# Editing a minibinder against an Actinoplanes anti-sigma factor antagonist

The target is an anti-sigma factor antagonist from Actinoplanes.

Target sequence: MDFGCTIERHDDRVVIVPEGDIDADSAGALRQVLRQAVETPGFTVLEVDLGRVSFLDSTGLGVFVAARKAAQSRNHTFRLTNPGPMVRMLLQVTNLEETLTGEPATKP

Starting binder: NSSAESEFDFDSEEAALIFEFARHVYQLAREFRDNKEKAREAVEEYVKAYRRDHPDHPFDLKDLVERLKKKPYDDPVYERMIEILESLV

Computed backbone of the complex, before any changes:
Amino acid sequence: MDFGCTIERHDDRVVIVPEGDIDADSAGALRQVLRQAVETPGFTVLEVDLGRVSFLDSTGLGVFVAARKAAQSRNHTFRLTNPGPMVRMLLQVTNLEETLTGEPATKP
Amino acid sequence: NSSAESEFDFDSEEAALIFEFARHVYQLAREFRDNKEKAREAVEEYVKAYRRDHPDHPFDLKDLVERLKKKPYDDPVYERMIEILESLV
């Protein structure tokens, strides 16, 4: 499956919509797109819509963590949206769900 | 420890191993979703092989199960994965 990336712009928000597998082969292209989005003036919110992502490995996860750190250093918001069931599980087991999706953890 | 390491828990060797372990178990449970016994056998075989291949760096399977149970999802593959792993704790 070919990797692709669509960029949507809404006022102060940029939404990146990757498509396909996010792995070592596609990580470089995704990293570049996210870096440019974080560095673009006029945008304070960066979202990555995972609704079309079919596969994510640890390399791809690292790209998102780096993008979040870059956005945070500029006092901007970063969040992942629409993760599928497997990706949600993976975020949970690595304790990154709240960090990367912006959803607060509720402890029992 | 350095603040970089504490901020990059997912970049540690252990976090990467947990990520790939959990992904593989989910994929096995999904592959055999129509056969509970076969799903269990496949996951048990994988866990056994994994422990043999990583004798010095086992993550805590009990802790992984607790992380999985923190936020239940309406996903039967996810529920099956938890059930199987819990039986192996």
């Amino acid at each position: 499956m070919d990797f692709g990336c669509t960029i949507e712009r809404h006022d102060d928000r940029v939404v990146i919509v990757p498509e396909g597998d996010i792995d070592a082969d596609s990580a470089g292209a995704l990293r570049q797109v996210l870096r440019q989005a974080v560095e673009t003036p006029g945008f304070t919110v960066l979202e990555v819509d995972l609704g079309r992502v079919s596969f994510l490995d640890s390399t791809g996860l690292g790209v998102f963590v780096a993008a979040r750190k870059a956005a945070q250093s500029r006092n901007h918001t970063f969040r992942l949206t629409n993760p599928g069931p497997m990706v949600r599980m993976l975020l949970q087991v690595t304790n990154l769900e709240e960090t990367l999706t912006g959803e607060p953890a509720t402890k029992p | 420890n350095s603040s970089a390491e504490s901020e990059f828990d997912f970049d540690s060797e252990e976090a990467a191993l947990i990520f790939e372990f959990a992904r593989h178990v989910y994929q096995l449970a999904r592959e055999f979703r129509d056969n509970k016994e076969k799903a269990r056998e496949a996951v048990e075989e994988y866990v056994k092989a994994y422990r043999r291949d990583h004798p010095d760096h086992p993550f805590d399977l009990k802790d992984l199960v607790e992380r999985l149970k923190k936020k239940p999802y309406d996903d039967p593959v996810y529920e099956r994965m938890i059930e199987i792993l819990e039986s192996l704790v």

Nothing here is measured in a lab: the structures are computed, and each effect is judged from the predicted interface.

## Helices 3 and 4 and the binder's loops

Q: The first step makes Leu68→Met/Tyr73→Asp, in binder helix 3 and the following loop. How does it fare?

A: Predicted binding is stronger, so this becomes the incumbent, the design that further edits build on. Met68 keeps leucine's packing on target Val93 but loses target Met89 and Gln92. Tyr73 packs on target Arg88 and hydrogen-bonds to Gln92 and Glu97, whereas Asp73 forms a salt bridge with Arg88. Charge pairing may help, but neither edit is tested alone.

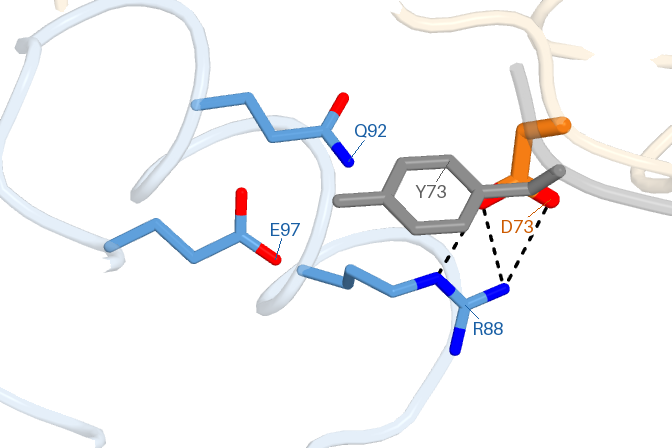
Tyr73→Asp near target Arg88, Gln92 and Glu97, with the old side chain gray, the new one orange and target residues blue. Dashes in these pictures mark polar contacts in a single prediction; the text counts only contacts that most of the models share.

Q: What does Tyr78→Asn do in helix 4?

A: It gives a predicted gain and is kept. Tyrosine rests on target Met89, which the smaller asparagine only grazes. Binder Arg67 now packs on target Val93, so removing the ring may let the partners settle differently.

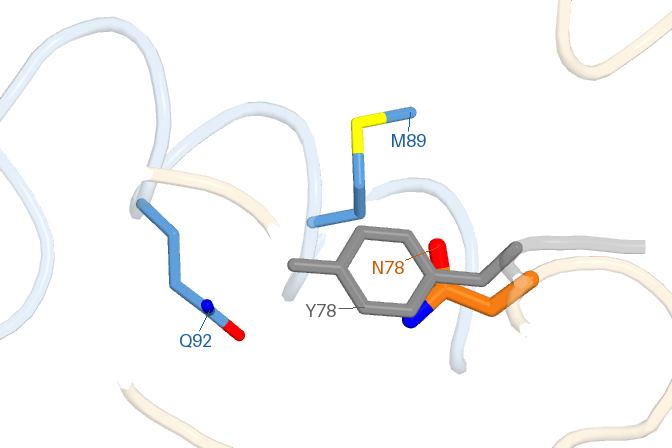
Tyr78→Asn beside target Met89 and Gln92.

Q: How does Phe8→Thr/Lys70→Leu, in the N-terminal loop and helix 3, compare?

A: Predicted binding is about level, and the incumbent stays. Neither original residue holds a steady contact. Thr8 merely brushes target Lys69 and Leu70 finds no lasting partner, so little changes at the interface.

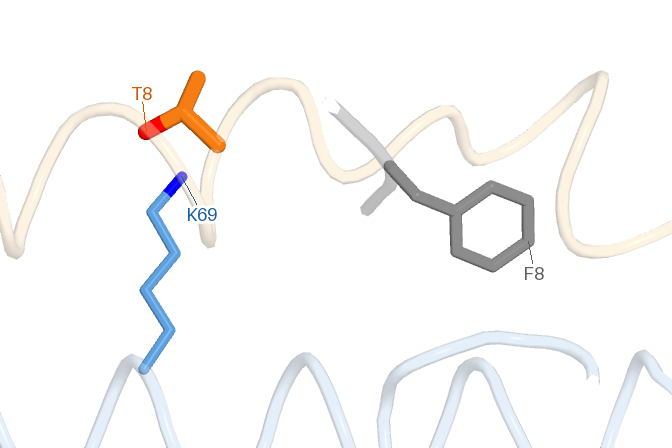
Phe8→Thr near target Lys69, with the old binder laid onto the new pose.

## Helix 1 and the surrounding positions

Q: What follows from Arg23→Ala/Lys71→Tyr, in helix 1 and the loop after helix 3?

A: The pair outperforms the incumbent in silico and replaces it. Arg23 packs on target Phe55 and Leu90, while Ala23 sits against Phe55 and Asp57. Lys71 has a salt bridge with target Glu97 but lies near the like-charged Arg88; neutral Tyr71 instead packs on target Gln92, Thr106 and Pro108.

The pose shifts, bringing binder Tyr26 onto target Phe55 and binder Arg30 into a salt bridge with target Asp21. Less bulk at 23 and relief from repulsion at 71 are both plausible contributors.

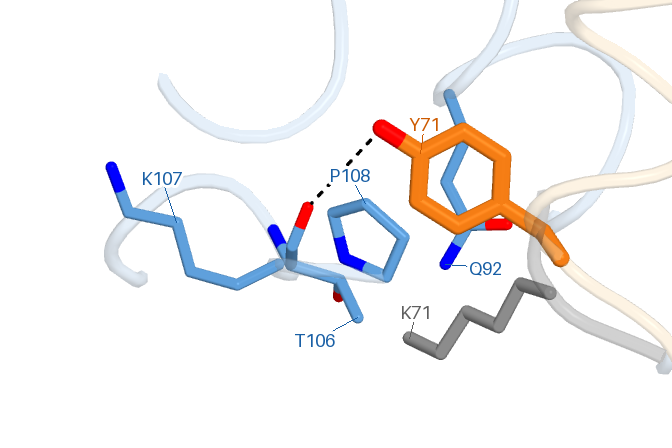
Lys71→Tyr with target Gln92, Thr106, Lys107 and Pro108, the old binder laid onto the new pose.

Q: One turn along helix 1, what is the effect of Gln27→Arg?

A: It is predicted to improve binding and is carried forward. Both side chains pack on target Phe55, and binder Phe8 gains a contact with target Thr99. A positive charge may suit the aromatic ring, though the contacts do not establish this.

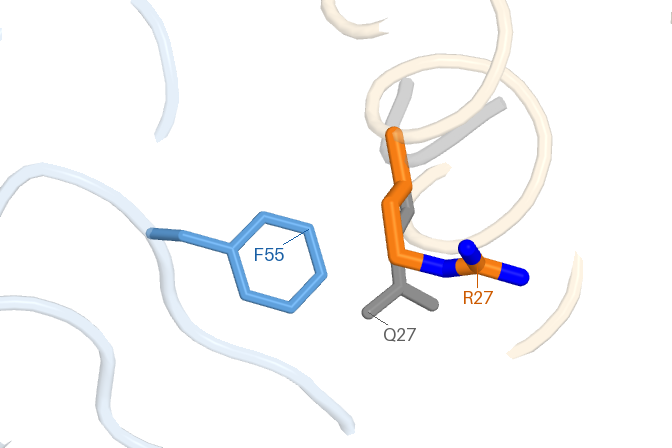
Gln27→Arg beside target Phe55.

Q: How does Glu7→Leu/Ala15→Phe, in the N-terminal loop and helix 1, turn out?

A: The result is a large predicted loss, and the pair is dropped. Leu7 reaches target Leu96, which glutamate does not, and Phe15 packs on target Thr94, which alanine only skims. However, binder Ile18 and Phe19 both lose Thr94. The added bulk seems to displace existing packing.

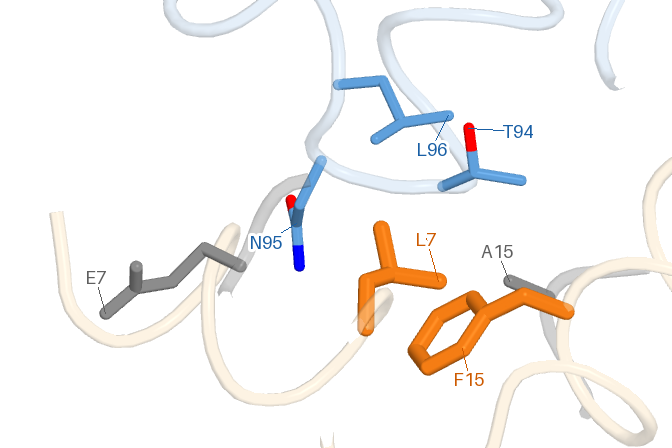
Glu7→Leu/Ala15→Phe near target Thr94, Asn95 and Leu96, with the old binder laid onto the new pose.

Q: Does Arg52→Lys in helix 2 make a difference?

A: The prediction hardly moves, so Arg52 remains. Neither residue has a steady target contact, and the swap preserves the charge.

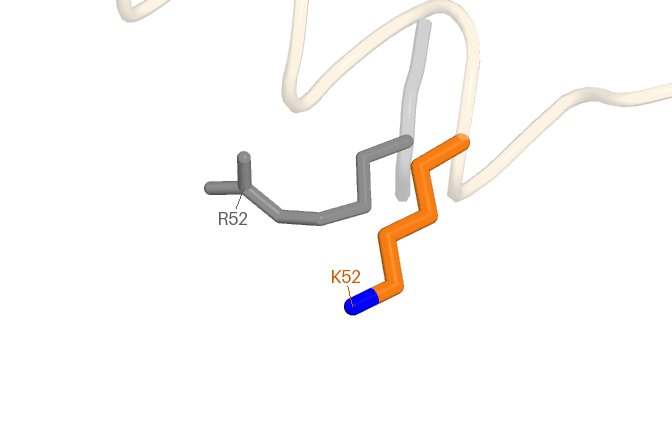
Arg52→Lys, with no target residue close enough to draw.

Q: What does Ala15→Phe do by itself?

A: It makes a poorer predicted binder and is discarded. The ring again packs on target Thr94, while binder Ala22 loses target Leu90. A large residue here may disturb how helix 1 sits. The loss is milder than with Glu7→Leu, suggesting that edit adds a cost in combination.

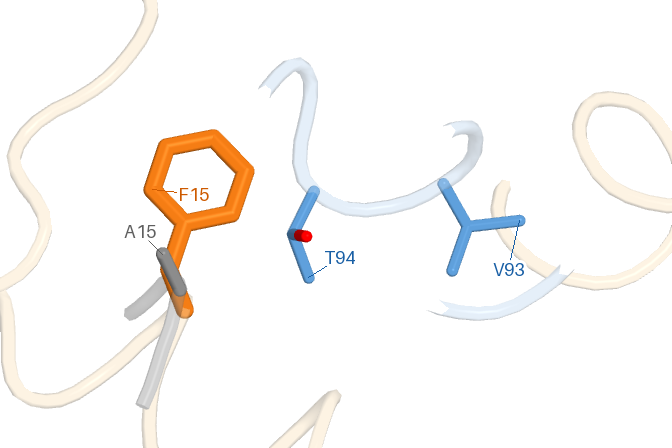
Ala15→Phe next to target Val93 and Thr94.

Q: What happens with Phe19→Lys in helix 1?

A: Predicted binding is much weaker, and the incumbent stands. Phe19 spans target Leu56, Asp57, Ser58, Leu61, Leu90 and Thr94, but lysine retains only Ser58 and Leu61. A flexible, charged side chain is probably a poor fit for this leucine-rich patch.

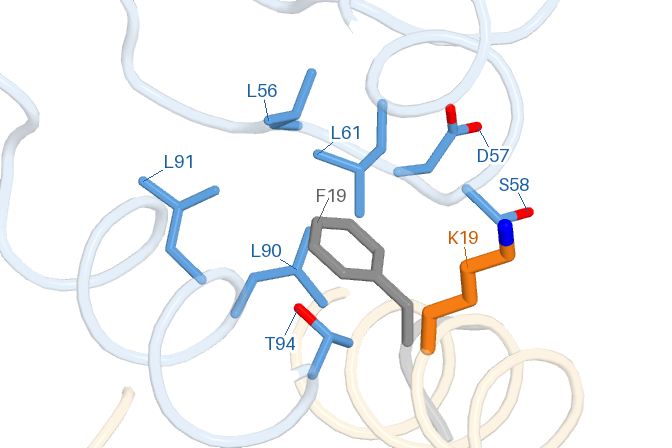
Phe19→Lys among target Leu56, Asp57, Ser58, Leu61, Leu90, Leu91 and Thr94.

Q: What about Ala15→Phe/Phe19→Val, which moves the ring back one helical turn?

A: This underperforms badly in silico and is not kept. Phe15 spreads over target Leu61, Thr94 and Leu96, while Val19 gives up Leu56 and Thr94. Binder Phe10 loses target Leu61, and binder Ile18 loses Thr94. The relocated ring appears to compete with its neighbors for the same surface.

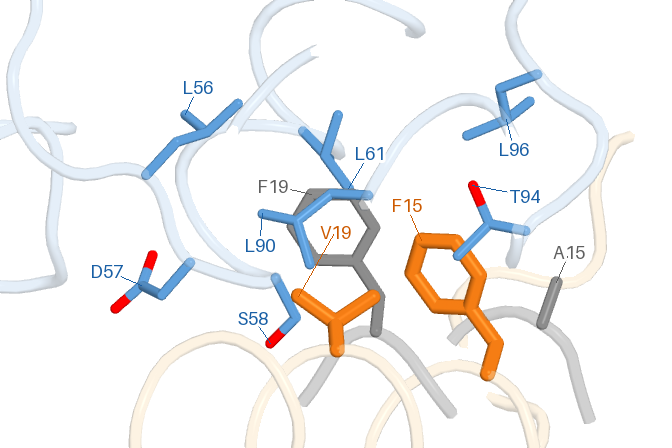
Ala15→Phe/Phe19→Val with target Leu56, Ser58, Leu61, Leu90, Thr94 and Leu96.

Q: How does Arg30→Glu/Lys70→Leu, in helices 1 and 3, fare?

A: It is predicted to impair binding severely and is set aside. Position 70 packs on target Pro108 as either residue. Glu30, however, loses arginine's salt bridge with target Asp21, and binder Tyr26 leaves target Phe55. Reversing the charge opposite an aspartate is the likelier cause, although this step does not isolate it.

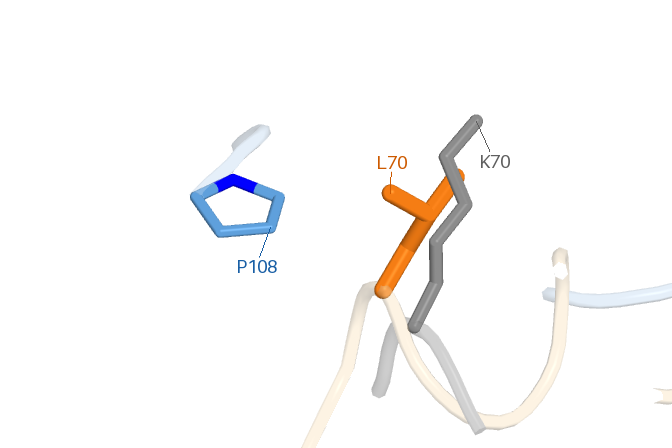
Lys70→Leu beside target Pro108.

Q: What comes of the adjacent edits Phe19→Val/Glu20→Asp?

A: They roughly tie with the incumbent in silico and are not adopted. Val19 again lacks phenylalanine's contacts with target Leu56 and Thr94. Glu20 makes only glancing contact with target Ser58, whereas Asp20 hydrogen-bonds to its side chain and backbone, despite nearing the like-charged target Asp57. The pose shifts, and binder Ala22 and Tyr26 meet target Met89. These gains may offset the missing ring.

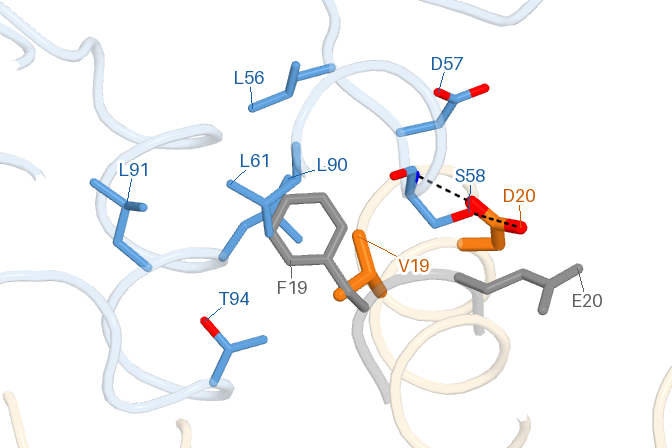
Phe19→Val/Glu20→Asp near target Leu56, Asp57, Ser58, Leu61, Leu90 and Thr94.

Q: And Phe19→Leu alone?

A: There is a predicted loss, so Phe19 stays. Leucine keeps the ring's target partners except Leu56, while binder Ile18 and Ala22 lose target Thr94 and Leu90, respectively. The drop is smaller than with lysine, consistent with a patch that prefers hydrophobic residues. Leucine may fill it less fully than phenylalanine, with no accompanying edit to compensate.

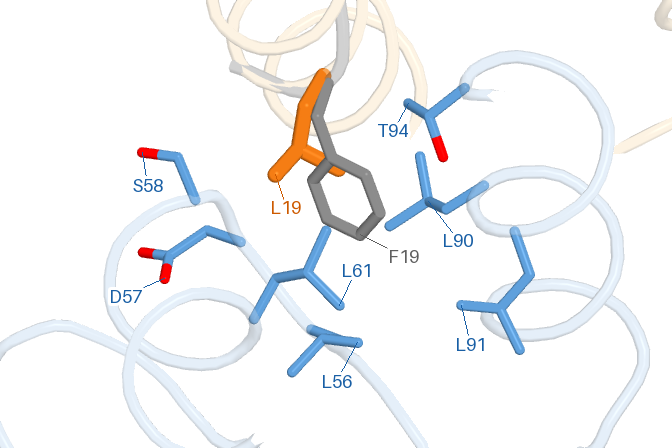
Phe19→Leu among target Leu56, Ser58, Leu61, Leu90 and Thr94.

## The loop after helix 1 and positions across the binding face

Q: What does Arg33→Pro do in the loop after helix 1?

A: Predicted binding is essentially unchanged, and the edit is not retained. Neither residue steadily touches the target, and the loop apparently accommodates proline's restricted backbone.

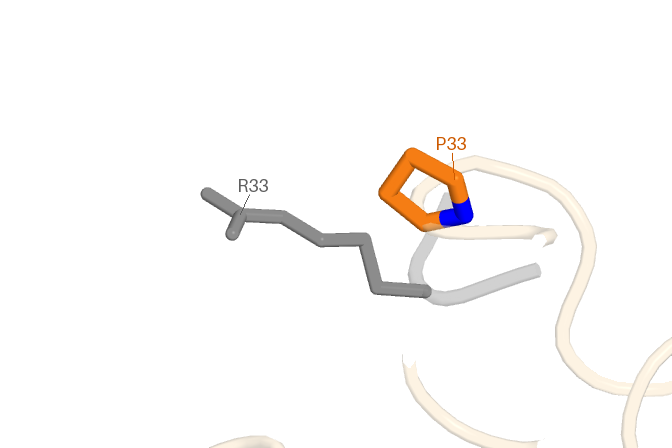
Arg33→Pro, with no target residue near enough to show.

Q: How does Leu64→Gln in helix 3 turn out?

A: It yields a far poorer predicted binder, and Leu64 stays. Leucine packs on target Val93, while glutamine scarcely reaches it. A polar amide is probably ill suited to this nonpolar contact and may also loosen the binder's own helix packing.

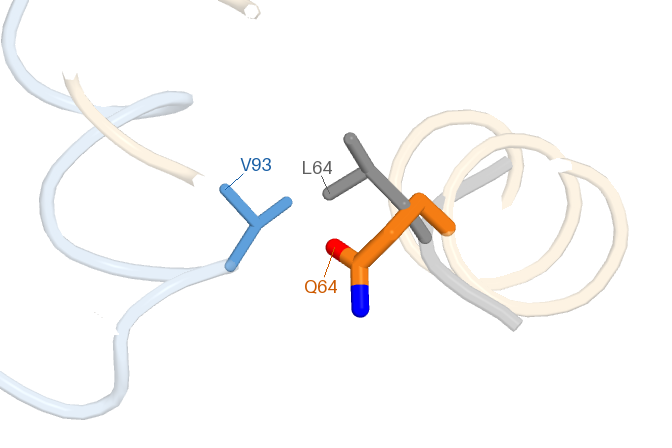
Leu64→Gln beside target Val93.

Q: Back in helix 1, what is the effect of Arg27→Lys?

A: There is no clear predicted change, so the incumbent keeps Arg27. Lysine also packs on target Phe55, consistent with either long, positive side chain serving here. Binder Phe8 loses target Thr99 at no evident cost, so that contact is unlikely to explain the earlier gain from Gln27→Arg.

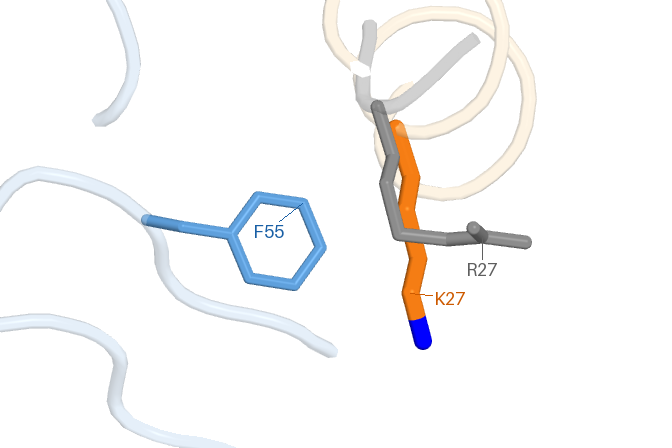
Arg27→Lys against target Phe55.

Q: What does Phe8→Thr/Ala15→Phe do?

A: Predicted binding weakens, and the pair is dropped. Phe8 packs on target Thr99, whereas Thr8 only brushes Thr99 and Val65. Phe15 contacts target Thr94 and Asn95, and binder Ala22 again loses target Leu90. The outcome resembles Ala15→Phe alone, which points to position 15 as the main cause.

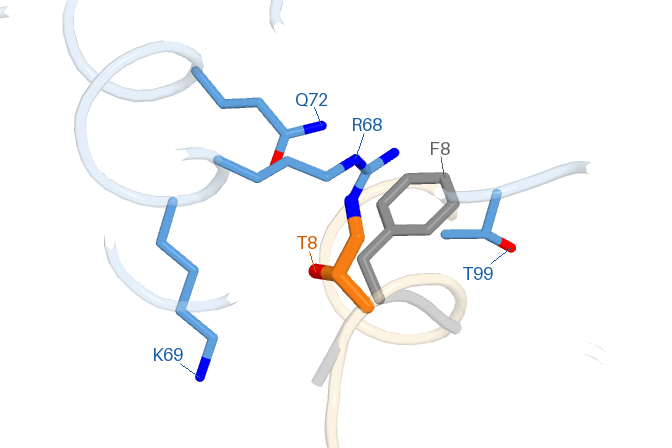
Phe8→Thr near target Arg68, Lys69, Gln72 and Thr99.

## The whole interface

The best design carries Arg23→Ala/Gln27→Arg/Leu68→Met/Lys71→Tyr/Tyr73→Asp/Tyr78→Asn. It is a far better predicted binder than the start, and its interface is modelled with confidence.

Final binder: NSSAESEFDFDSEEAALIFEFAAHVYRLAREFRDNKEKAREAVEEYVKAYRRDHPDHPFDLKDLVERMKKYPDDDPVNERMIEILESLV

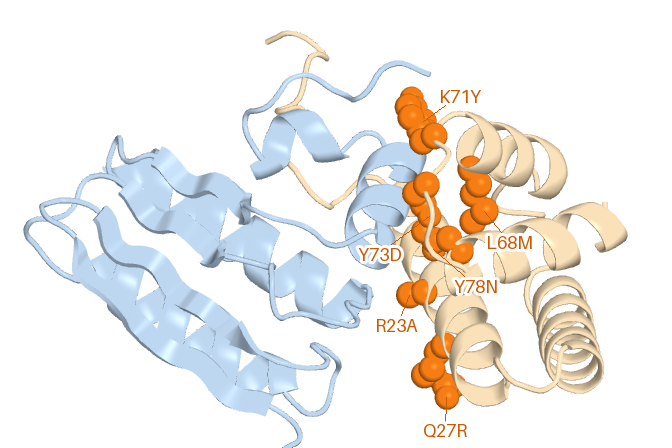
The final complex, with the target pale blue, the binder pale orange and side chains that differ from the start as orange spheres.

The predictions favor hydrophobic side chains at the center of the binding face: Phe19 across the target's Leu56, Leu61 and Leu90, and Leu64 on target Val93. Binder Phe10, Ile18, Ala22, Met68 and Met81 extend this packing. Valine at 19 breaks even only in combination with Asp20.

Around target Phe55, the favored binder has a small Ala23, an aromatic Tyr26 and arginine or lysine at 27, with Arg30 nearby to pair with target Asp21. On the other side, binder Tyr71 lies on target Gln92, Thr106 and Pro108, and the compact, polar Asn78 hydrogen-bonds to the backbone of target Pro85 in the final model. Support for Ala23, Met68, Tyr71 and Asp73 comes only from paired edits, and Asp73's early salt bridge does not persist.

The predictions disfavor phenylalanine at binder position 15, lysine or a lone leucine swap at 19, glutamine at 64 and, probably, a negative charge at 30. On this target, a new contact is not enough for a predicted gain, especially when it disturbs the packing that helix 1 already makes.